# Mutating a minibinder against an NlpC/P60 family protein

The target is an NlpC/P60 family protein from Bacillota.

Target sequence: MDPKIAEITRKYIGIPYRNAGRDLTGLDCLGLAYLFYQDFGIKIPDGDGREYSSKWVYEDPERYLRGIQKVGREVSFHEIQPLDFVYFRIGHYISHGGIMVDEHQFIHVLQNTRVHLTPMNWIWRRRLVGVRRFA

Starting binder: QREFDAFDFIQLLDRAKNEDELKRVIRTLLRRLGIKNPDEVIAQYGSPDDLAIYIILNDNREVIRFLLRVAR

Structure prediction before any mutation:
Amino acid sequence: MDPKIAEITRKYIGIPYRNAGRDLTGLDCLGLAYLFYQDFGIKIPDGDGREYSSKWVYEDPERYLRGIQKVGREVSFHEIQPLDFVYFRIGHYISHGGIMVDEHQFIHVLQNTRVHLTPMNWIWRRRLVGVRRFA
Amino acid sequence: QREFDAFDFIQLLDRAKNEDELKRVIRTLLRRLGIKNPDEVIAQYGSPDDLAIYIILNDNREVIRFLLRVAR
Repeated sequence: MDPKIAEITRKYIGIPYRNAGRDLTGLDCLGLAYLFYQDFGIKIPDGDGREYSSKWVYEDPERYLRGIQKVGREVSFHEIQPLDFVYFRIGHYISHGGIMVDEHQFIHVLQNTRVHLTPMNWIWRRRLVGVRRFA
Repeated sequence: QREFDAFDFIQLLDRAKNEDELKRVIRTLLRRLGIKNPDEVIAQYGSPDDLAIYIILNDNREVIRFLLRVAR
């Protein structure tokens, strides 16, 4: 893992999930991505500027996809590199994302968990919808 | 007896290399929750990795009620 990526990763590890969370006391996947990239001087949109409930997927299922498609570029799955944003389908909806911290694992946070590292294993690979590169 | 810690559970799931390892982790969790027939619950759900993620993402009381209905 790149030394700067490792330093920033340590800053976020263990922060609990909070819907619409945007600080070091609680984050959701969008808040984590916004703050993580900001620490690298990479500015991404903080959502679409509208309030959202924990039920946002059911209210507007395409909202997540529209937000991530407005910035950066799509890259193919075999071109994944550190700092790429990986996004996933959970159930029927594109509703989750994380940031690659090396060639093998990503940082993310799920409801009921804390920010942690997860390998891009068979469980997450089969849910992988796309990869965005913002830099 | 006791509600599971989703964070400990997801870390075990992250290490599962295949469906058989995943099912072992899920069986352990279901037995801890008092489910008598864990393999029947897993088979009726039809997708063990989807079941694992459902358990992580939902409120423990909703999960327990769901699992008790499926185990019947």

Every structure and binding outcome here is a computed prediction, with no measured affinity behind it.

## Step 1: Ile10 to Tyr, Leu57 to Ala

The binder's Ile10 (helix 1) and Leu57 (helix 4) both rest against target Leu110, and Leu57 makes a backbone hydrogen bond to target Gln111. If Tyr10 and Ala57 are introduced, predicted binding weakens sharply. No reliable pose emerges. Tyrosine may crowd the patch, or alanine may leave it underfilled.

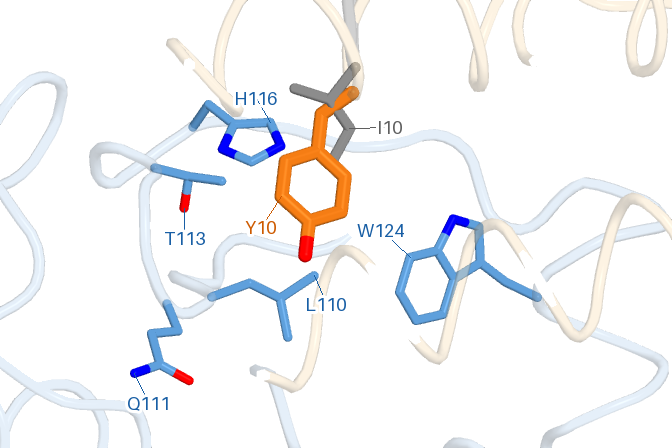
Ile10 to Tyr near target Leu110, Thr113 and His116, with the old side chain gray, the new one orange and target residues blue. Each close-up shows one of several predicted models, with close polar atoms joined by dashes; only those that persist from model to model count as bonds in the text.

## Step 2: Phe7 to Glu, Asp14 to Val

In helix 1, Phe7 lies against target Thr113, Arg114 and His116, while Asp14 hydrogen-bonds to target Thr118 and, through the backbone, Asn121. With both mutations present, the binder's hold is expected to loosen greatly. Its placement becomes uncertain. Losing either the ring or the hydrogen-bonding carboxylate could be responsible.

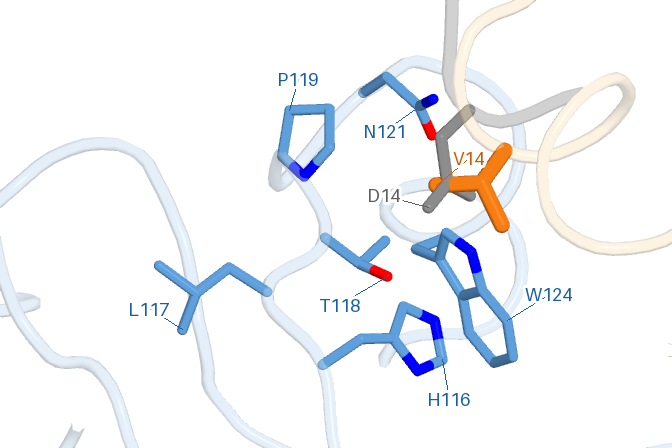
Asp14 to Val near target Thr118, Pro119 and Asn121, with the variant laid onto the earlier pose.

## Step 3: Phe7 to His, Leu22 to Val

Phe7 again starts against target Thr113, Arg114 and His116, and Leu22 in helix 2 only grazes target Trp122. Once His7 and Val22 are introduced, the design becomes a tighter binder in the model, and the new parent sequence.

His7 keeps the ring's contacts and adds a hydrogen bond to the backbone of target Arg114. Val22 now packs against target Trp122, as do the binder's Glu19 and Asp49. A polar ring and a snugger fit around the tryptophan could each contribute.

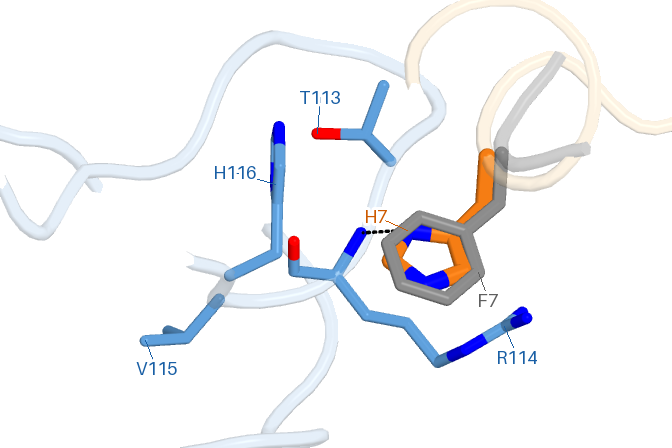
Phe7 to His beside target Thr113, Arg114 and His116.

## Step 4: Leu57 to Arg

Leu57 now touches target Leu110 and has a backbone hydrogen bond to target Asn112. Arginine yields a binder predicted to grip much less firmly than the parent sequence.

Arg57 reaches target Ile90 and Leu110 but lacks that bond. The binder's Ile10 picks up target Thr113, while His7 stops packing on target Arg114 and His116. A long, charged side chain probably suits this greasy patch poorly and shifts helix 1.

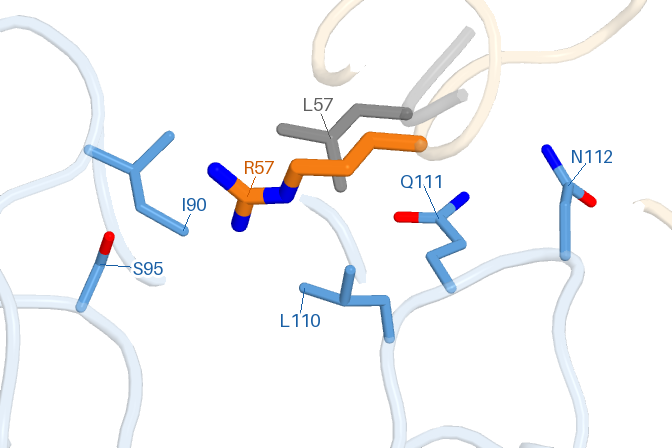
Leu57 to Arg near target Ile90, Leu110 and Asn112.

## Step 5: Ile53 to Phe

Ile53, in helix 4, currently packs only against target Arg127. The model suggests that phenylalanine enhances recognition of the target, and it joins the parent sequence.

Phe53 contacts target Ile90, Ile123, Trp124 and Arg127. The binder's Asp49 also settles against target Arg127, although Leu57 loses its backbone bond to target Asn112. The larger ring likely fills hydrophobic space that isoleucine leaves open.

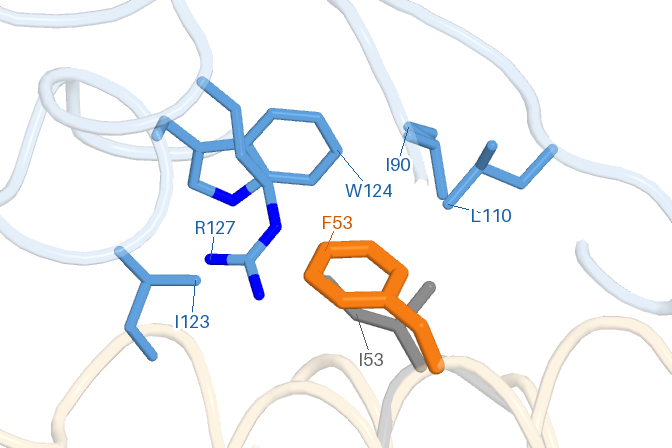
Ile53 to Phe among target Ile90, Ile123, Trp124 and Arg127.

## Step 6: Asp14 to Ser, Asp50 to His

Asp14 bonds to target Thr118 and Asn121 and packs against Thr118 and Pro119. Asp50, in helix 4, forms a salt bridge with target Arg127. With serine and histidine in their places, predicted affinity falls steeply. The model cannot settle on a pose. Serine may be too short for aspartate's bonding, and histidine cannot supply the negative charge.

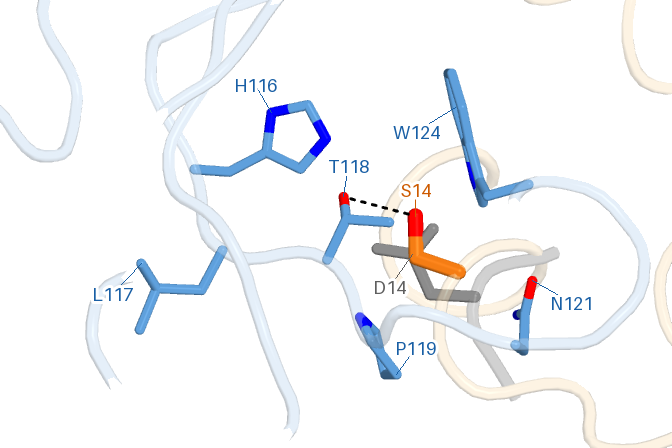
Asp14 to Ser near target Thr118, Pro119 and Asn121.

## Step 7: Glu19 to Asp, Asp50 to Glu

Glu19, in helix 2, brushes target Trp122, and Asp50 pairs with target Arg127. If the two acids trade lengths, modelled binding weakens greatly.

Yet Asp19 packs and hydrogen-bonds with target Trp122 and forms a salt bridge with target Arg126, while Glu50 keeps its own bridge. The binder's Asp49 does stop packing against target Arg127, but the contacts hardly explain so large a drop.

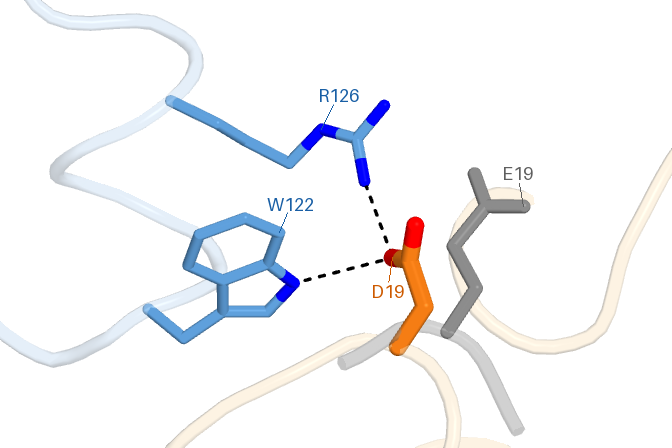
Glu19 to Asp near target Trp122 and Arg126, with the old binder laid onto the new pose.

## Step 8: Lys17 to Arg, Ile56 to Met

Lys17, in the loop after helix 1, lightly touches target Trp122. Ile56, in helix 4, makes a backbone hydrogen bond to target Asn112. With Arg17 and Met56 present, the predicted hold loosens considerably.

Arg17 gains a backbone bond to target Trp122, but Met56 merely skims target Leu110, Gln111 and Asn112. The binder's Ile10 takes over the contact with target Thr113 from His7, which also loses its bond to target Arg114. Asp49 no longer packs against target Arg127. The longer methionine may unseat this edge, though its effect is not isolated.

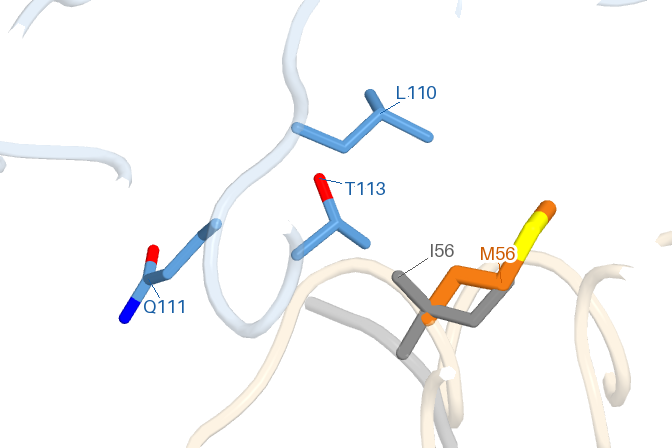
Ile56 to Met near target Leu110, Gln111 and Thr113.

## Step 9: Asp49 to Glu, Val70 to Glu

Asp49, in helix 4, packs against target Trp122 and Arg127 and forms salt bridges with Arg126 and Arg127. Val70, in helix 5, has no steady target contact. Once both become glutamate, the binder is predicted to bind more tightly, and both mutations enter the parent sequence.

Glu49 keeps target Trp122 and Arg126 but gives up Arg127, and Glu70 stays off the interface. The contacts do not explain the gain. Extra negative charge might suit this arginine-rich site.

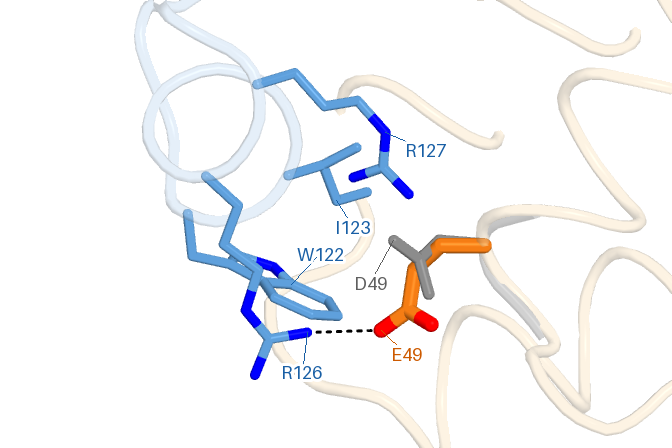
Asp49 to Glu beside target Trp122, Arg126 and Arg127.

## Step 10: Ile56 to Val, Leu67 to Lys

Ile56 has its backbone bond to target Asn112, while Leu67 in helix 5 makes no lasting target contact. Val56 with Lys67 yields a binder expected to grip far less firmly than the parent sequence.

Val56 keeps the bond, and Lys67 remains off the interface. The binder's Asp59 gains contact with target Asn112, but Asn58 loses its backbone bond there and Ile10 leaves target His116. Lysine might disturb the binder's own packing.

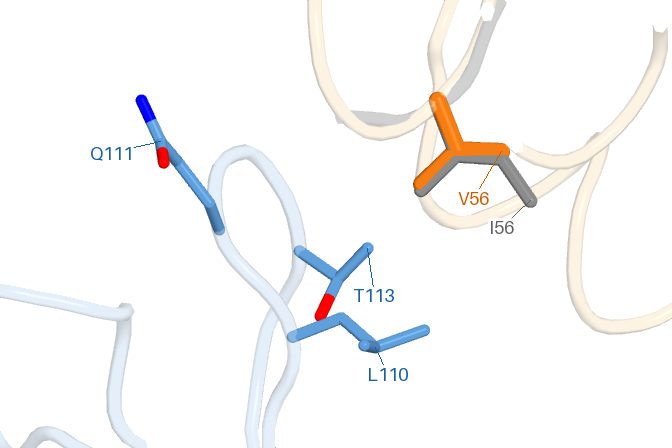
Ile56 to Val near target Leu110, Gln111 and Thr113.

## Step 11: Leu13 to Tyr, Glu19 to Asp

Leu13, in helix 1, sits against target Ile123, and Glu19 grazes target Trp122. The model suggests that Tyr13 with Asp19 severely hinders recognition. No dependable complex forms. Tyrosine may be too bulky here, but Asp19 also features in the drop at step 7, so either could be at fault.

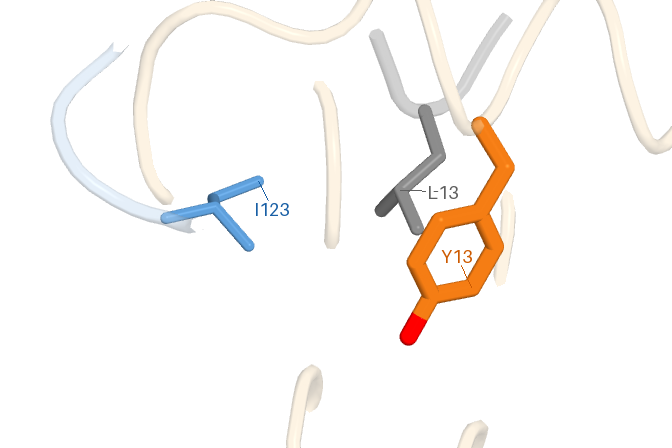
Leu13 to Tyr beside target Ile123, with the variant laid onto the earlier pose.

## Step 12: Asp14 to Met

Asp14 still engages target Thr118, Pro119 and Asn121. With methionine as the only change, computed affinity decreases drastically. The binder has no well-defined position. Together with the valine and serine variants, this suggests that the site depends on aspartate's short, hydrogen-bonding carboxylate.

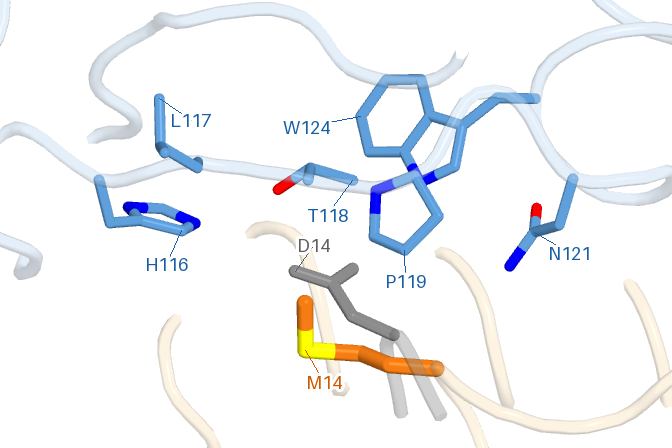
Asp14 to Met near target Thr118, Pro119 and Asn121.

## Step 13: Ile56 to Val, Leu68 to Glu

Ile56 bonds through the backbone to target Asn112, and Leu68 in helix 5 has no persistent target contact. If Val56 and Glu68 are introduced, predicted binding improves, and this becomes the parent sequence.

Val56 retains the bond and now packs against target Leu110. Glu68 stays off the interface, and the binder's Ile10 loses target His116. Since step 10 has the same valine and the same parent, the helix 5 mutation separates the two outcomes. Charge or fold stability may be the reason, and valine's own contribution remains unknown.

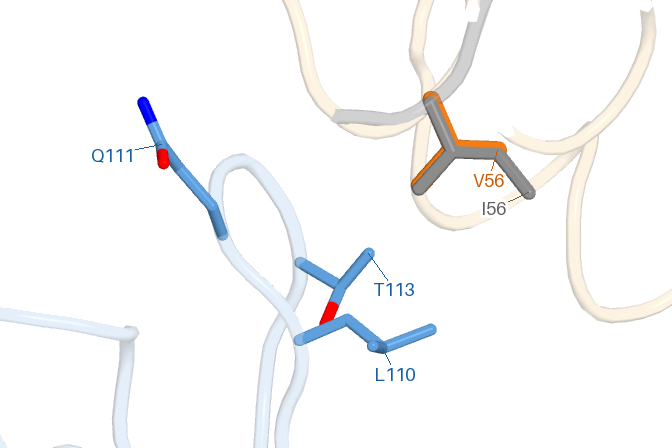
Ile56 to Val beside target Leu110, Gln111 and Thr113.

## Step 14: Phe53 to Tyr, Leu57 to Phe

Phe53 nestles among target Ile90, Ile123, Trp124 and Arg127, with Leu57 against target Leu110. With Tyr53 and Phe57 present, the hold is predicted to loosen dramatically. The docking becomes unreliable. The added hydroxyl may lack a partner, or a second ring may overfill the patch.

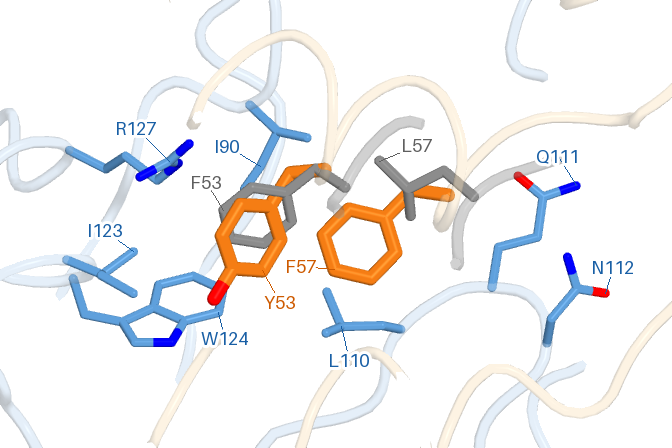
Phe53 to Tyr and Leu57 to Phe near target Ile90, Leu110, Ile123, Trp124 and Arg127.

## Step 15: Ala6 to Thr, Leu13 to Arg

In helix 1, Ala6 touches target Asn112 and Leu13 touches target Ile123. Once Thr6 and Arg13 are introduced, the design becomes a much weaker binder in the model. No convincing pose remains. Arginine would put a charge against a hydrophobic residue, and threonine may crowd alanine's spot.

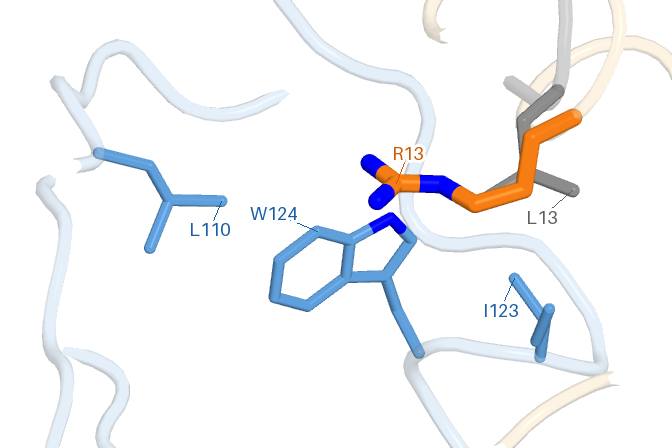
Leu13 to Arg near target Leu110, Ile123 and Trp124.

## Step 16: Lys17 to Met, Asn58 to Thr

These loop residues now make backbone hydrogen bonds, Lys17 to target Trp122 and Asn58 to target Asn112. Met17 with Thr58 yields a binder predicted to grip less firmly than the parent sequence. Both bonds survive, so the contacts leave the decline unexplained. The original side chains may favor the required loop shapes.

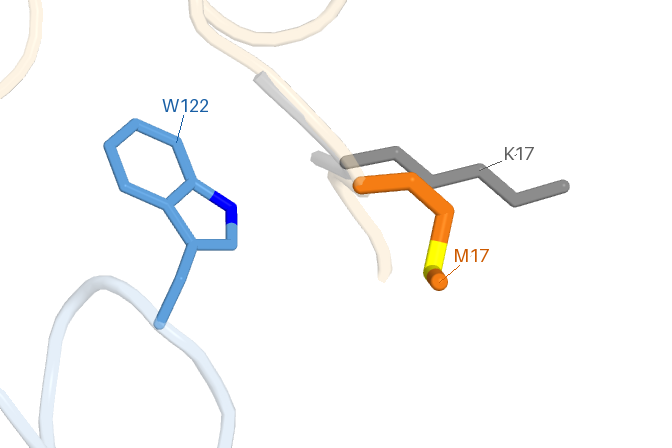
Lys17 to Met beside target Trp122.

## Step 17: Ile10 to Gly

Ile10 packs against target Leu110. The model suggests that glycine here strongly hinders recognition. Gly10 makes no steady contact, and the binder's Asp14 loses a hydrogen bond it has with target Trp124 in the parent. Glycine probably leaves a cavity and may also loosen helix 1.

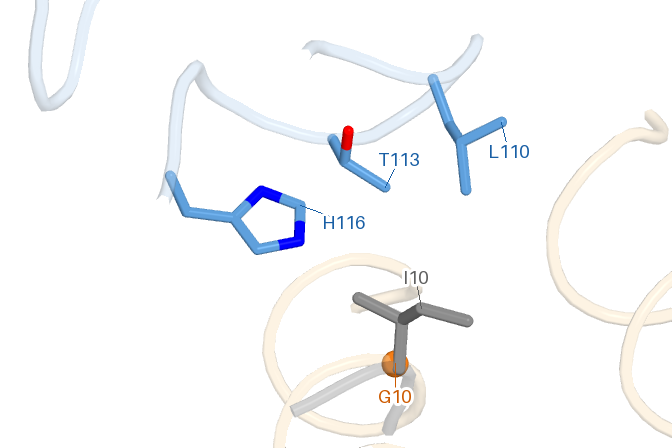
Ile10 to Gly near target Leu110, Thr113 and His116.

## Step 18: Lys17 to Asp, Leu57 to Ser

Lys17 has its backbone bond to target Trp122, and Leu57 covers target Leu110. With Asp17 and Ser57, affinity is expected to plummet. The model finds no trustworthy arrangement. Losing leucine's hydrophobic fit would agree with the alanine, arginine and phenylalanine variants, though the charge reversal at position 17 may contribute.

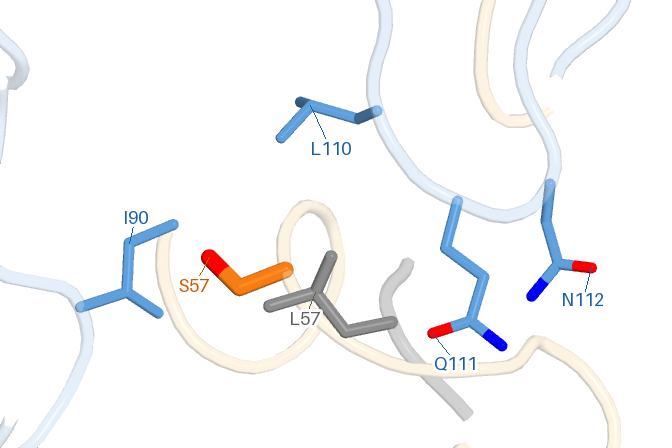
Leu57 to Ser near target Ile90, Leu110 and Asn112.

## The resulting design

The best design is the one from step 13, carrying His7, Val22, Glu49, Phe53, Val56, Glu68 and Glu70. It is predicted to bind far better than the starting binder, with a confidently modelled interface.

Final binder: QREFDAHDFIQLLDRAKNEDEVKRVIRTLLRRLGIKNPDEVIAQYGSPEDLAFYIVLNDNREVIRFLEREAR

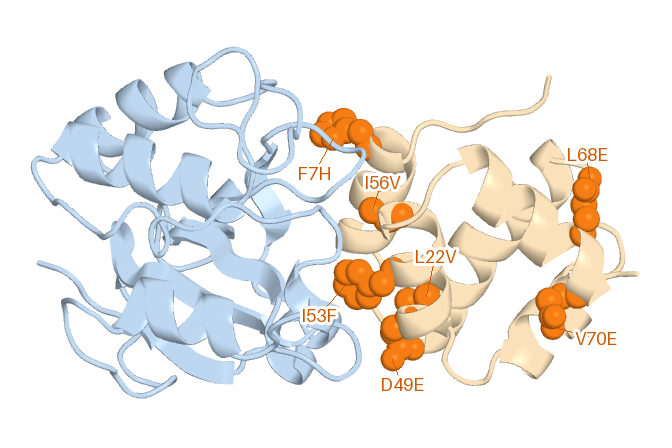
The whole final complex, with the target pale blue, the binder pale orange and side chains that differ from the start as orange spheres.

## What this target wants from a binder

The predictions favor a closely fitted hydrophobic center. The binder's Ile10, Val56 and Leu57 cover target Leu110, Leu13 meets target Ile123, and Phe53 lies among target Ile90, Ile123, Trp124 and Arg127. Phenylalanine at 53 is the one gain traced to a single mutation.

Around that center, they favor specific polar partners. Keep Asp14 for target Thr118 and Trp124, and acids at 49 and 50 for target Arg126 and Arg127. The binder's backbone bonds to target Asn112, Asn121 and Trp122 secure the edges. His7 against target Arg114, Val22 against target Trp122, and glutamates at 68 and 70 all belong to improved designs, though none is tested alone.

The clearest things to avoid are glycine at 10, methionine at 14 and arginine at 57. Paired mutations also argue for caution with any other replacement of Asp14 or Leu57, bulky or charged residues at 10 and 13, aspartate at 19, changes to Asp50, methionine at 56 and lysine at 67.